# Fitting an antibody Fv to ribosomal protein eS12

A protein surface that mixes charged and nonpolar side chains poses a double problem: a binder must cover the nonpolar ones without stripping water from charges it cannot pair. Here that surface belonged to the small ribosomal subunit protein eS12 of Trypanosoma brucei brucei.

Target sequence: AEETSLVADKVPEPAVIDAVADAMPDSLEDALRIVLMKARETNGLICGLSEVTRALDRRTAHLCVLADDCEDEEYKKLVTALAKQNNIDLVSMDEREKLAQWAGLTRMAADGSVRKTLKCSCLAVRDFGERTKALDYLLSQLQ

Starting Fv: VH: QVQLVQSGAEVKKPGSSVKVSCKASGGNLDLVYYHWVRQAPGQGLEWIGRIRLGNGNTNYNQKFKGRATITADKSTSTAYMELSSLRSEDTAVYYCARTRNPGTPILAYWGQGTLVTVSS VL: QIQLTQSPSSLSASVGDRVTITCSASSSVSSMYWYQQKPGKAPKAWIYYTDLLESGVPSRFSGSGSGTDYTLTISSLQPEDFATYYCQQYKGGLITFGGGTKVEIK

All structures were modeled, and every binding outcome was a prediction drawn from them, not a measurement. Numbering runs sequentially along each chain, and residues without a heavy-chain or light-chain label are the target's. Each candidate was built on the best design so far, called the template.

## Heavy-chain N101L

With the starting design as the baseline, heavy-chain N101L raised predicted affinity and became the template. The start had no reliable pose, and the new CDR-H3 leucine only grazed Leu90, too little to explain the gain.

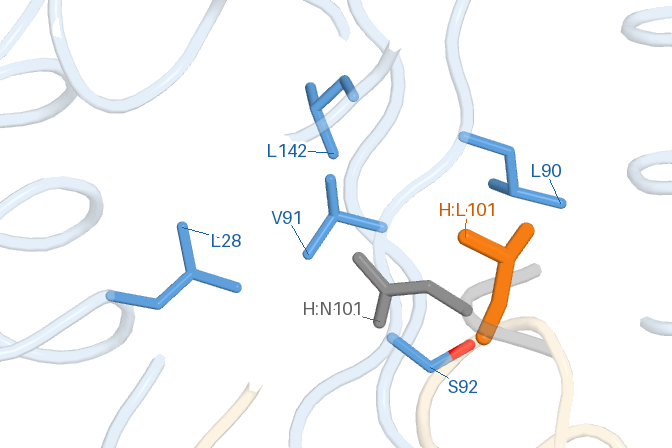
Heavy-chain N101L, with the old side chain gray, the new one orange, and target residues including Leu28, Leu90 and Ser92 blue. The close-ups each come from a single predicted structure, whose polar contacts are dashed; the text counts only contacts that most of the models share.

## Heavy-chain L29W and light-chain S30I/Y49D

The binder was changed by heavy-chain L29W and light-chain S30I/Y49D. Predicted binding was impaired, and the template stayed. Heavy-chain Leu29 had rested against Leu28 and light-chain Ser30 against Glu73, while light-chain Tyr49 had covered Lys77 and Thr80. The candidate could not be placed reliably, and no single substitution could be blamed.

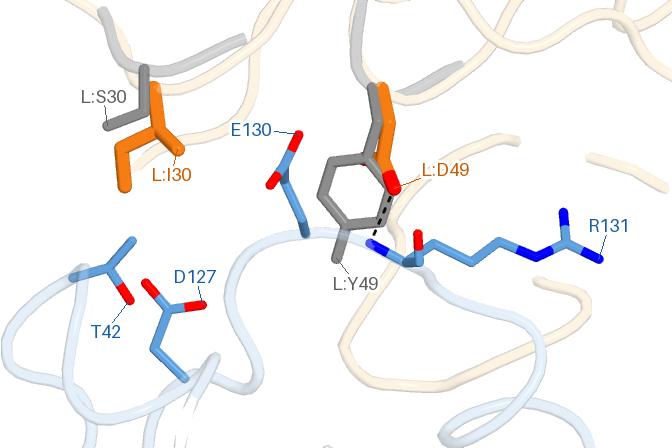
Light-chain S30I/Y49D near Thr42, Asp127, Glu130 and Arg131, with the old binder laid onto the new pose.

## Heavy-chain D30M and light-chain Y90R

With heavy-chain D30M and light-chain Y90R, recognition was expected to deteriorate, and neither was kept. Heavy-chain Asp30 had hydrogen-bonded to the backbone of Leu28 and Glu29, whereas light-chain Tyr90 had only brushed Asp68. No dependable pose remained. The aspartate plausibly capped the start of a target helix, which methionine cannot do, though the arginine may also have hurt.

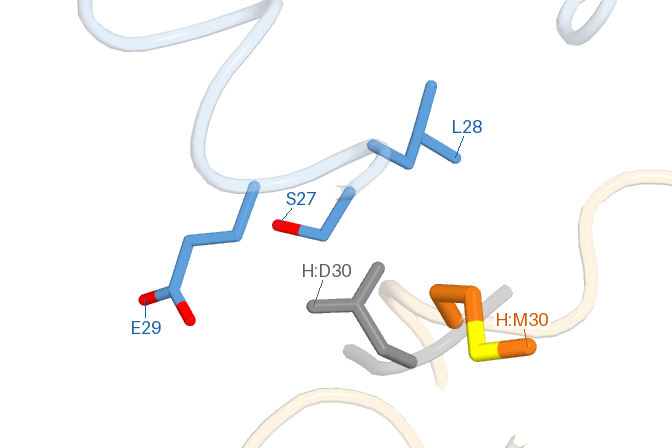
Heavy-chain D30M beside Ser27, Leu28 and Glu29.

## Heavy-chain Y33F/R52F

The heavy-chain Y33F/R52F candidate's modeled grip was tighter, and it became the template. Heavy-chain Arg52 gave up salt bridges to Glu29 and Asp94. Both phenylalanines lay against Asp94, and heavy-chain Phe33 also met Asp68, which the tyrosine had scarcely reached. Asp68 gained a salt bridge from heavy-chain Arg50 and a hydrogen bond from light-chain Tyr90, so better seating may have outweighed the lost charge pairs.

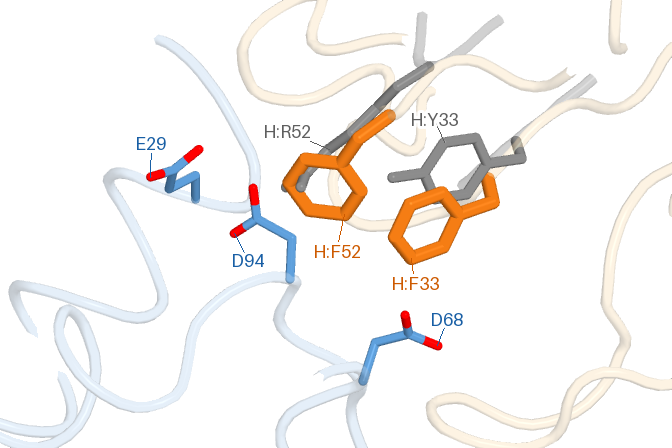
Heavy-chain Y33F/R52F with Glu29, Asp68 and Asp94.

## Heavy-chain N28S/F52Y

Against the template, heavy-chain N28S/F52Y lowered predicted affinity and was dropped. The serine leaned on Leu28, replacing the asparagine's backbone hydrogen bond to Gln141, and the tyrosine added a hydrogen bond to Glu29. CDR-H1 lost packing against Ser27 and Leu32, which perhaps cost more than new light-chain contacts returned.

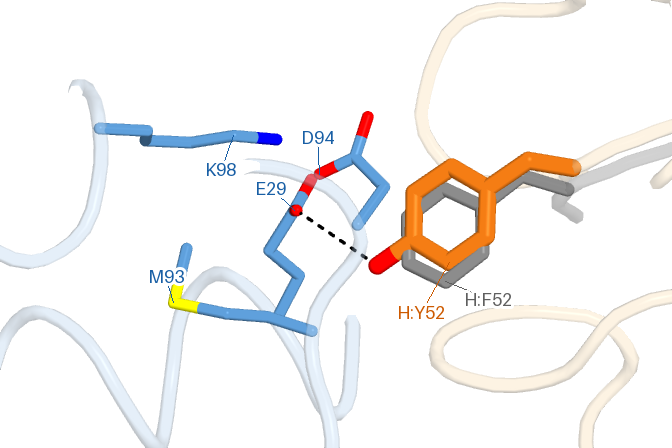
Heavy-chain F52Y among Glu29, Met93, Asp94 and Lys98.

## Heavy-chain P102T

The binder received heavy-chain P102T. A large enhancement of predicted binding followed, making this the template. Proline had lain along Leu90, Val91 and Ser92, while threonine met only Leu90. That smaller footprint did not explain the gain, but removing the proline ring may have let CDR-H3 settle against this target strand.

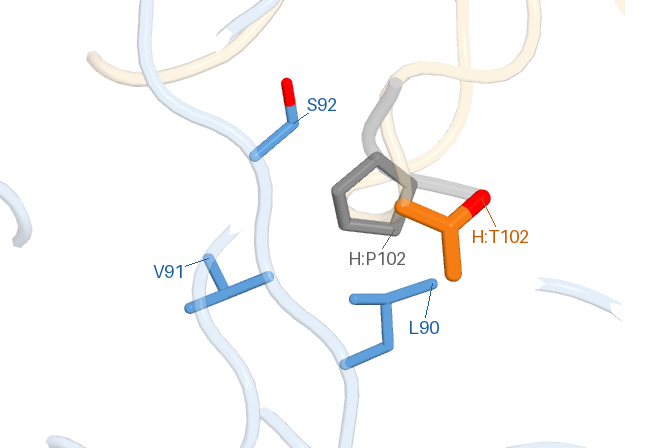
Heavy-chain P102T alongside Leu90, Val91 and Ser92.

## Light-chain L53W

With light-chain L53W, recognition was predicted to continue essentially unaltered, and the template stayed. Leucine and tryptophan both merely skimmed Lys84, suggesting a peripheral position with little for a larger ring to cover.

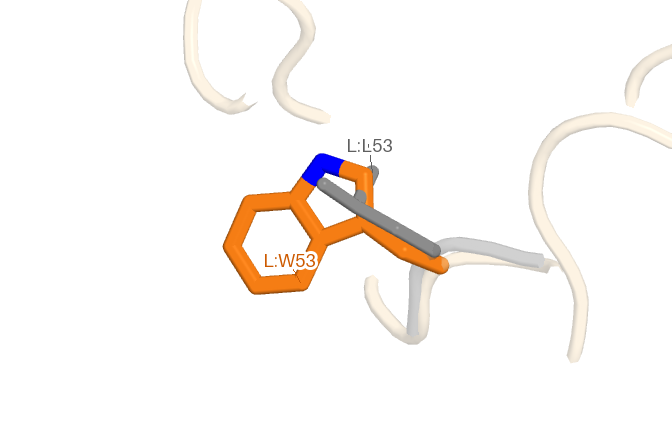
Light-chain L53W, with no target residue close enough to draw.

## Heavy-chain F52N/T102M

The heavy-chain F52N/T102M candidate's computed grip was far looser, and it was discarded. Asparagine replaced ring packing on Asp94 with a hydrogen bond. Methionine reached Ser92, Met93 and Asp94 instead of Leu90, and heavy-chain Leu101 lost its Leu28 contact and its backbone pairing with Ser92. The long side chain may have pulled the loop out of register.

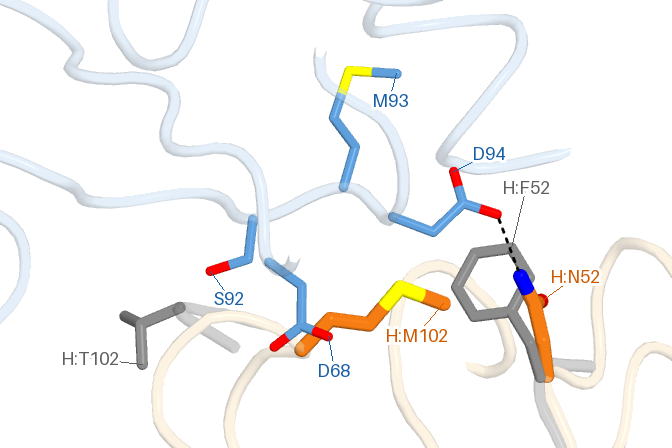
Heavy-chain F52N/T102M near Asp68, Ser92, Met93 and Asp94, with the old binder laid onto the new pose.

## Heavy-chain N28K/T104S

Heavy-chain N28K/T104S kept predicted affinity near baseline and was not adopted. Lysine, like asparagine, made only glancing contact around Leu28, and serine lost the threonine's faint touch on Thr80. Neither position appeared to bear much load.

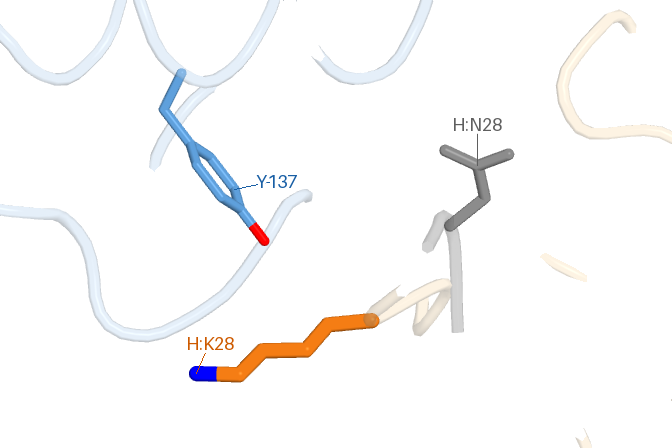
Heavy-chain N28K near Tyr137, with the old binder laid onto the new pose.

## Heavy-chain L101R

The binder was changed by heavy-chain L101R. No net effect on binding was predicted, so leucine stayed. Arginine preserved the backbone pairing with Ser92 and exchanged Leu28 packing for contact with Leu142 and a hydrogen bond to the Gln141 backbone, apparently an even trade.

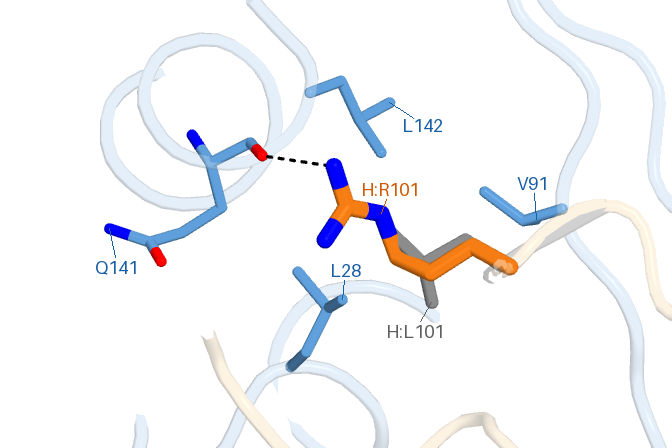
Heavy-chain L101R among Leu28, Val91, Gln141 and Leu142.

## Heavy-chain L101P

With heavy-chain L101P, recognition was expected to deteriorate sharply, and the template stood. The backbone bond to Ser92 survived, but Leu28 packing vanished without the replacements arginine had found. Proline also lacks an amide hydrogen and restricts the backbone, probably a poor match beside a strand.

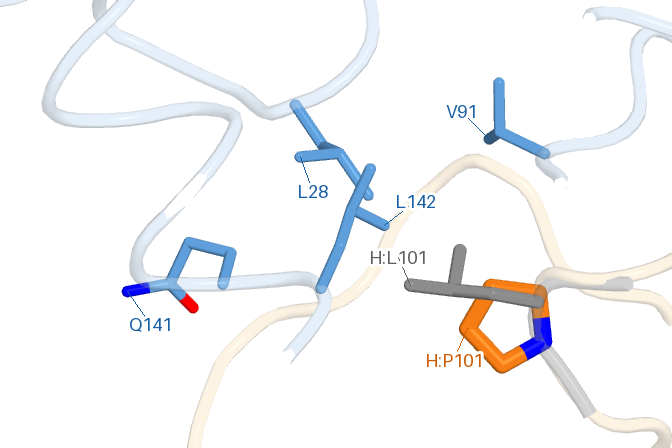
Heavy-chain L101P among Leu28, Val91, Gln141 and Leu142.

## Heavy-chain F52N

The heavy-chain F52N candidate's modeled grip was about as tight as before, and phenylalanine stayed. Asparagine hardly reached Asp94 and the bonds to Asp68 were lost, while CDR-H1 gained packing. This implicated heavy-chain T102M, alone or in combination, in the earlier paired loss.

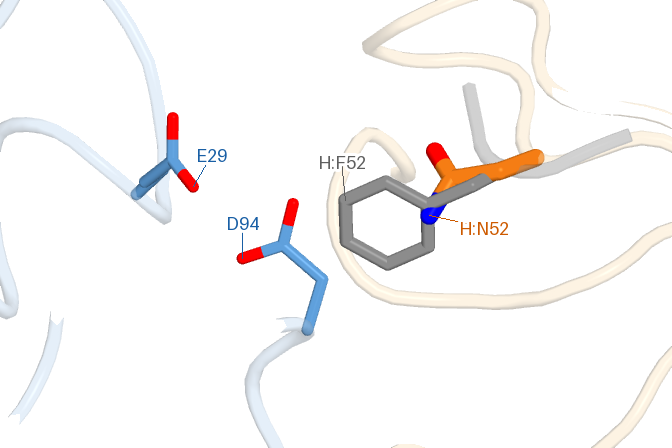
Heavy-chain F52N with Glu29 and Asp94.

## Heavy-chain N55S/T104S

Relative to the template, heavy-chain N55S/T104S raised predicted affinity, and both substitutions were carried forward. Heavy-chain Ser55 kept the hydrogen bond to Asp94, while heavy-chain Ser104 had no lasting contact. The shorter CDR-H2 side chain may have let its neighbors approach: heavy-chain Phe52 gained Met93, and heavy-chain Asn57 bonded to Asp94 and Glu95. Neither substitution was tested alone.

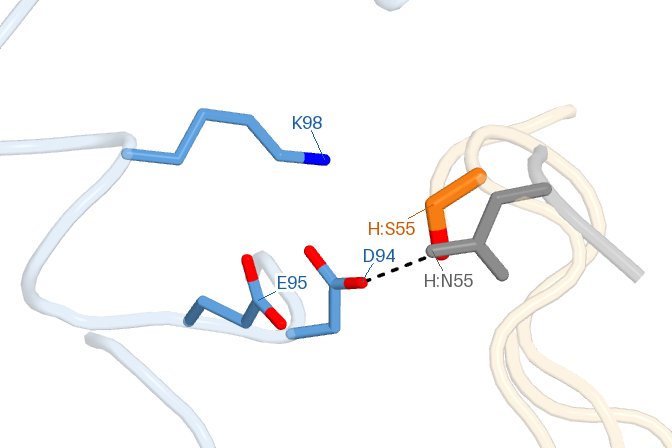
Heavy-chain N55S near Asp94, Glu95 and Lys98.

## Heavy-chain L31H/F52N

The binder received heavy-chain L31H/F52N. Severe impairment of binding was predicted, and the pair was rejected. Heavy-chain Leu31 had nestled against Leu28, Glu29 and Leu32, and heavy-chain Phe52 against Met93 and Asp94; now no credible pose emerged. Since the previous template had tolerated the asparagine, polar histidine among target leucines was the likelier cause.

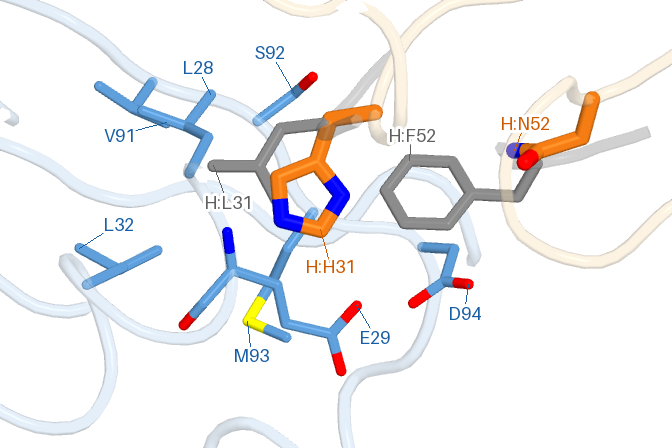
Heavy-chain L31H/F52N with Leu28, Glu29, Leu32, Met93 and Asp94.

## Heavy-chain D30F and light-chain D51Y

With heavy-chain D30F and light-chain D51Y, recognition was predicted to deteriorate greatly, so both aspartates stayed. The first had hydrogen-bonded to Ser27 and the backbone of Leu28 and Glu29, and the second had formed a salt bridge with Lys77. The model lost any reliable pose, plausibly because aromatic rings could not take over these carboxylate roles.

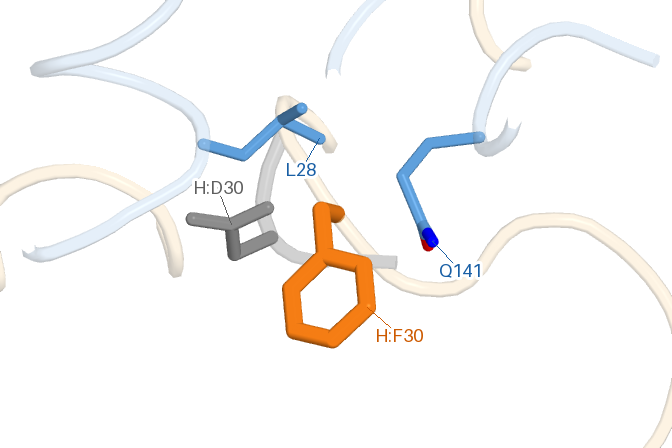
Heavy-chain D30F near Leu28 and Gln141, with the old binder laid onto the new pose.

## Heavy-chain N28K/T102D

The heavy-chain N28K/T102D candidate's computed grip was neither clearly tighter nor looser, and the template was retained. Lysine remained marginal near Leu28, and aspartate rested on Leu90 as threonine had. Some packing on Leu28, Glu29 and Leu32 disappeared without evident cost.

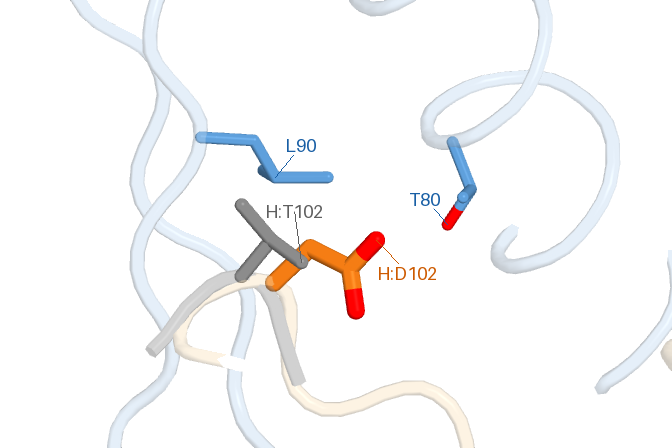
Heavy-chain T102D near Thr80 and Leu90.

## Heavy-chain G54S/N57R/T102D

With the template as the baseline, heavy-chain G54S/N57R/T102D raised predicted affinity slightly and was kept. Serine settled against Glu29, which glycine had only grazed. Arginine replaced hydrogen bonds to Asp94 and Glu95 with packing and a salt bridge to Glu95, and aspartate stayed on Leu90. A positive charge plausibly suited the acidic target loop, but its share was not isolated.

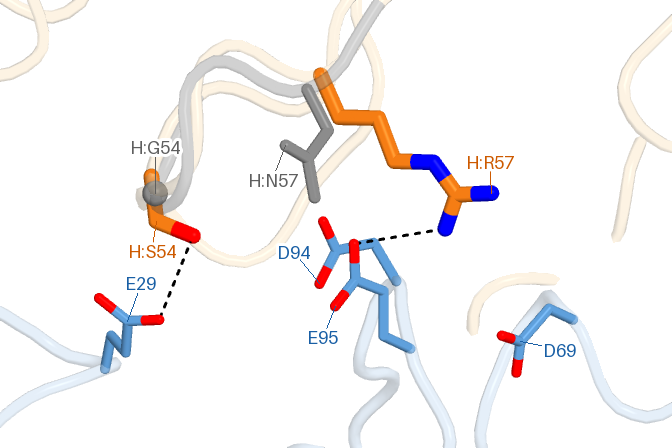
Heavy-chain G54S/N57R with Glu29, Asp69, Asp94 and Glu95.

## The resulting design

The best design carried heavy-chain Y33F/R52F/G54S/N55S/N57R/N101L/P102D/T104S with an unchanged light chain. Its interface was confidently modeled, and its predicted binding far exceeded that of the start.

Final Fv: VH: QVQLVQSGAEVKKPGSSVKVSCKASGGNLDLVFYHWVRQAPGQGLEWIGRIFLSSGRTNYNQKFKGRATITADKSTSTAYMELSSLRSEDTAVYYCARTRLDGSPILAYWGQGTLVTVSS VL: QIQLTQSPSSLSASVGDRVTITCSASSSVSSMYWYQQKPGKAPKAWIYYTDLLESGVPSRFSGSGSGTDYTLTISSLQPEDFATYYCQQYKGGLITFGGGTKVEIK

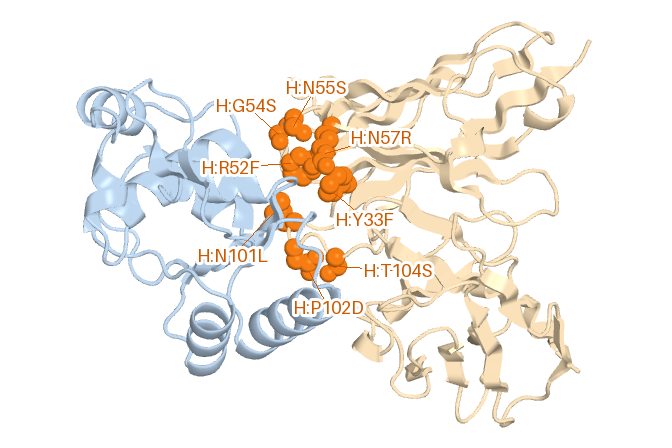
The final complex, with the target pale blue, the binder pale orange, and side chains that differ from the start as orange spheres.

## What the predictions favored

At the target helix beginning with Leu28, the predictions favored a small hydrogen-bond acceptor, heavy-chain Asp30, beside a nonpolar side chain, heavy-chain Leu31. Along the target strand, they favored backbone pairing with Ser92 through heavy-chain Leu101, where arginine also served, followed by a compact threonine or aspartate against Leu90.

Around Asp68, Asp94 and Glu95, they favored the rings of heavy-chain Phe33 and Phe52, the latter replaceable by asparagine in one template, with polar partners from heavy-chain Arg50, Ser55 and Arg57 and light-chain Tyr90. The helix bearing Lys77 was met by aromatic light-chain Tyr49 and acidic light-chain Asp51.

The predictions argued most directly against proline at heavy-chain positions 101 and 102. From combined substitutions only, they also disfavored heavy-chain Met102, heavy-chain His31, and bulky neutral replacements for heavy-chain Asp30 or light-chain Asp51.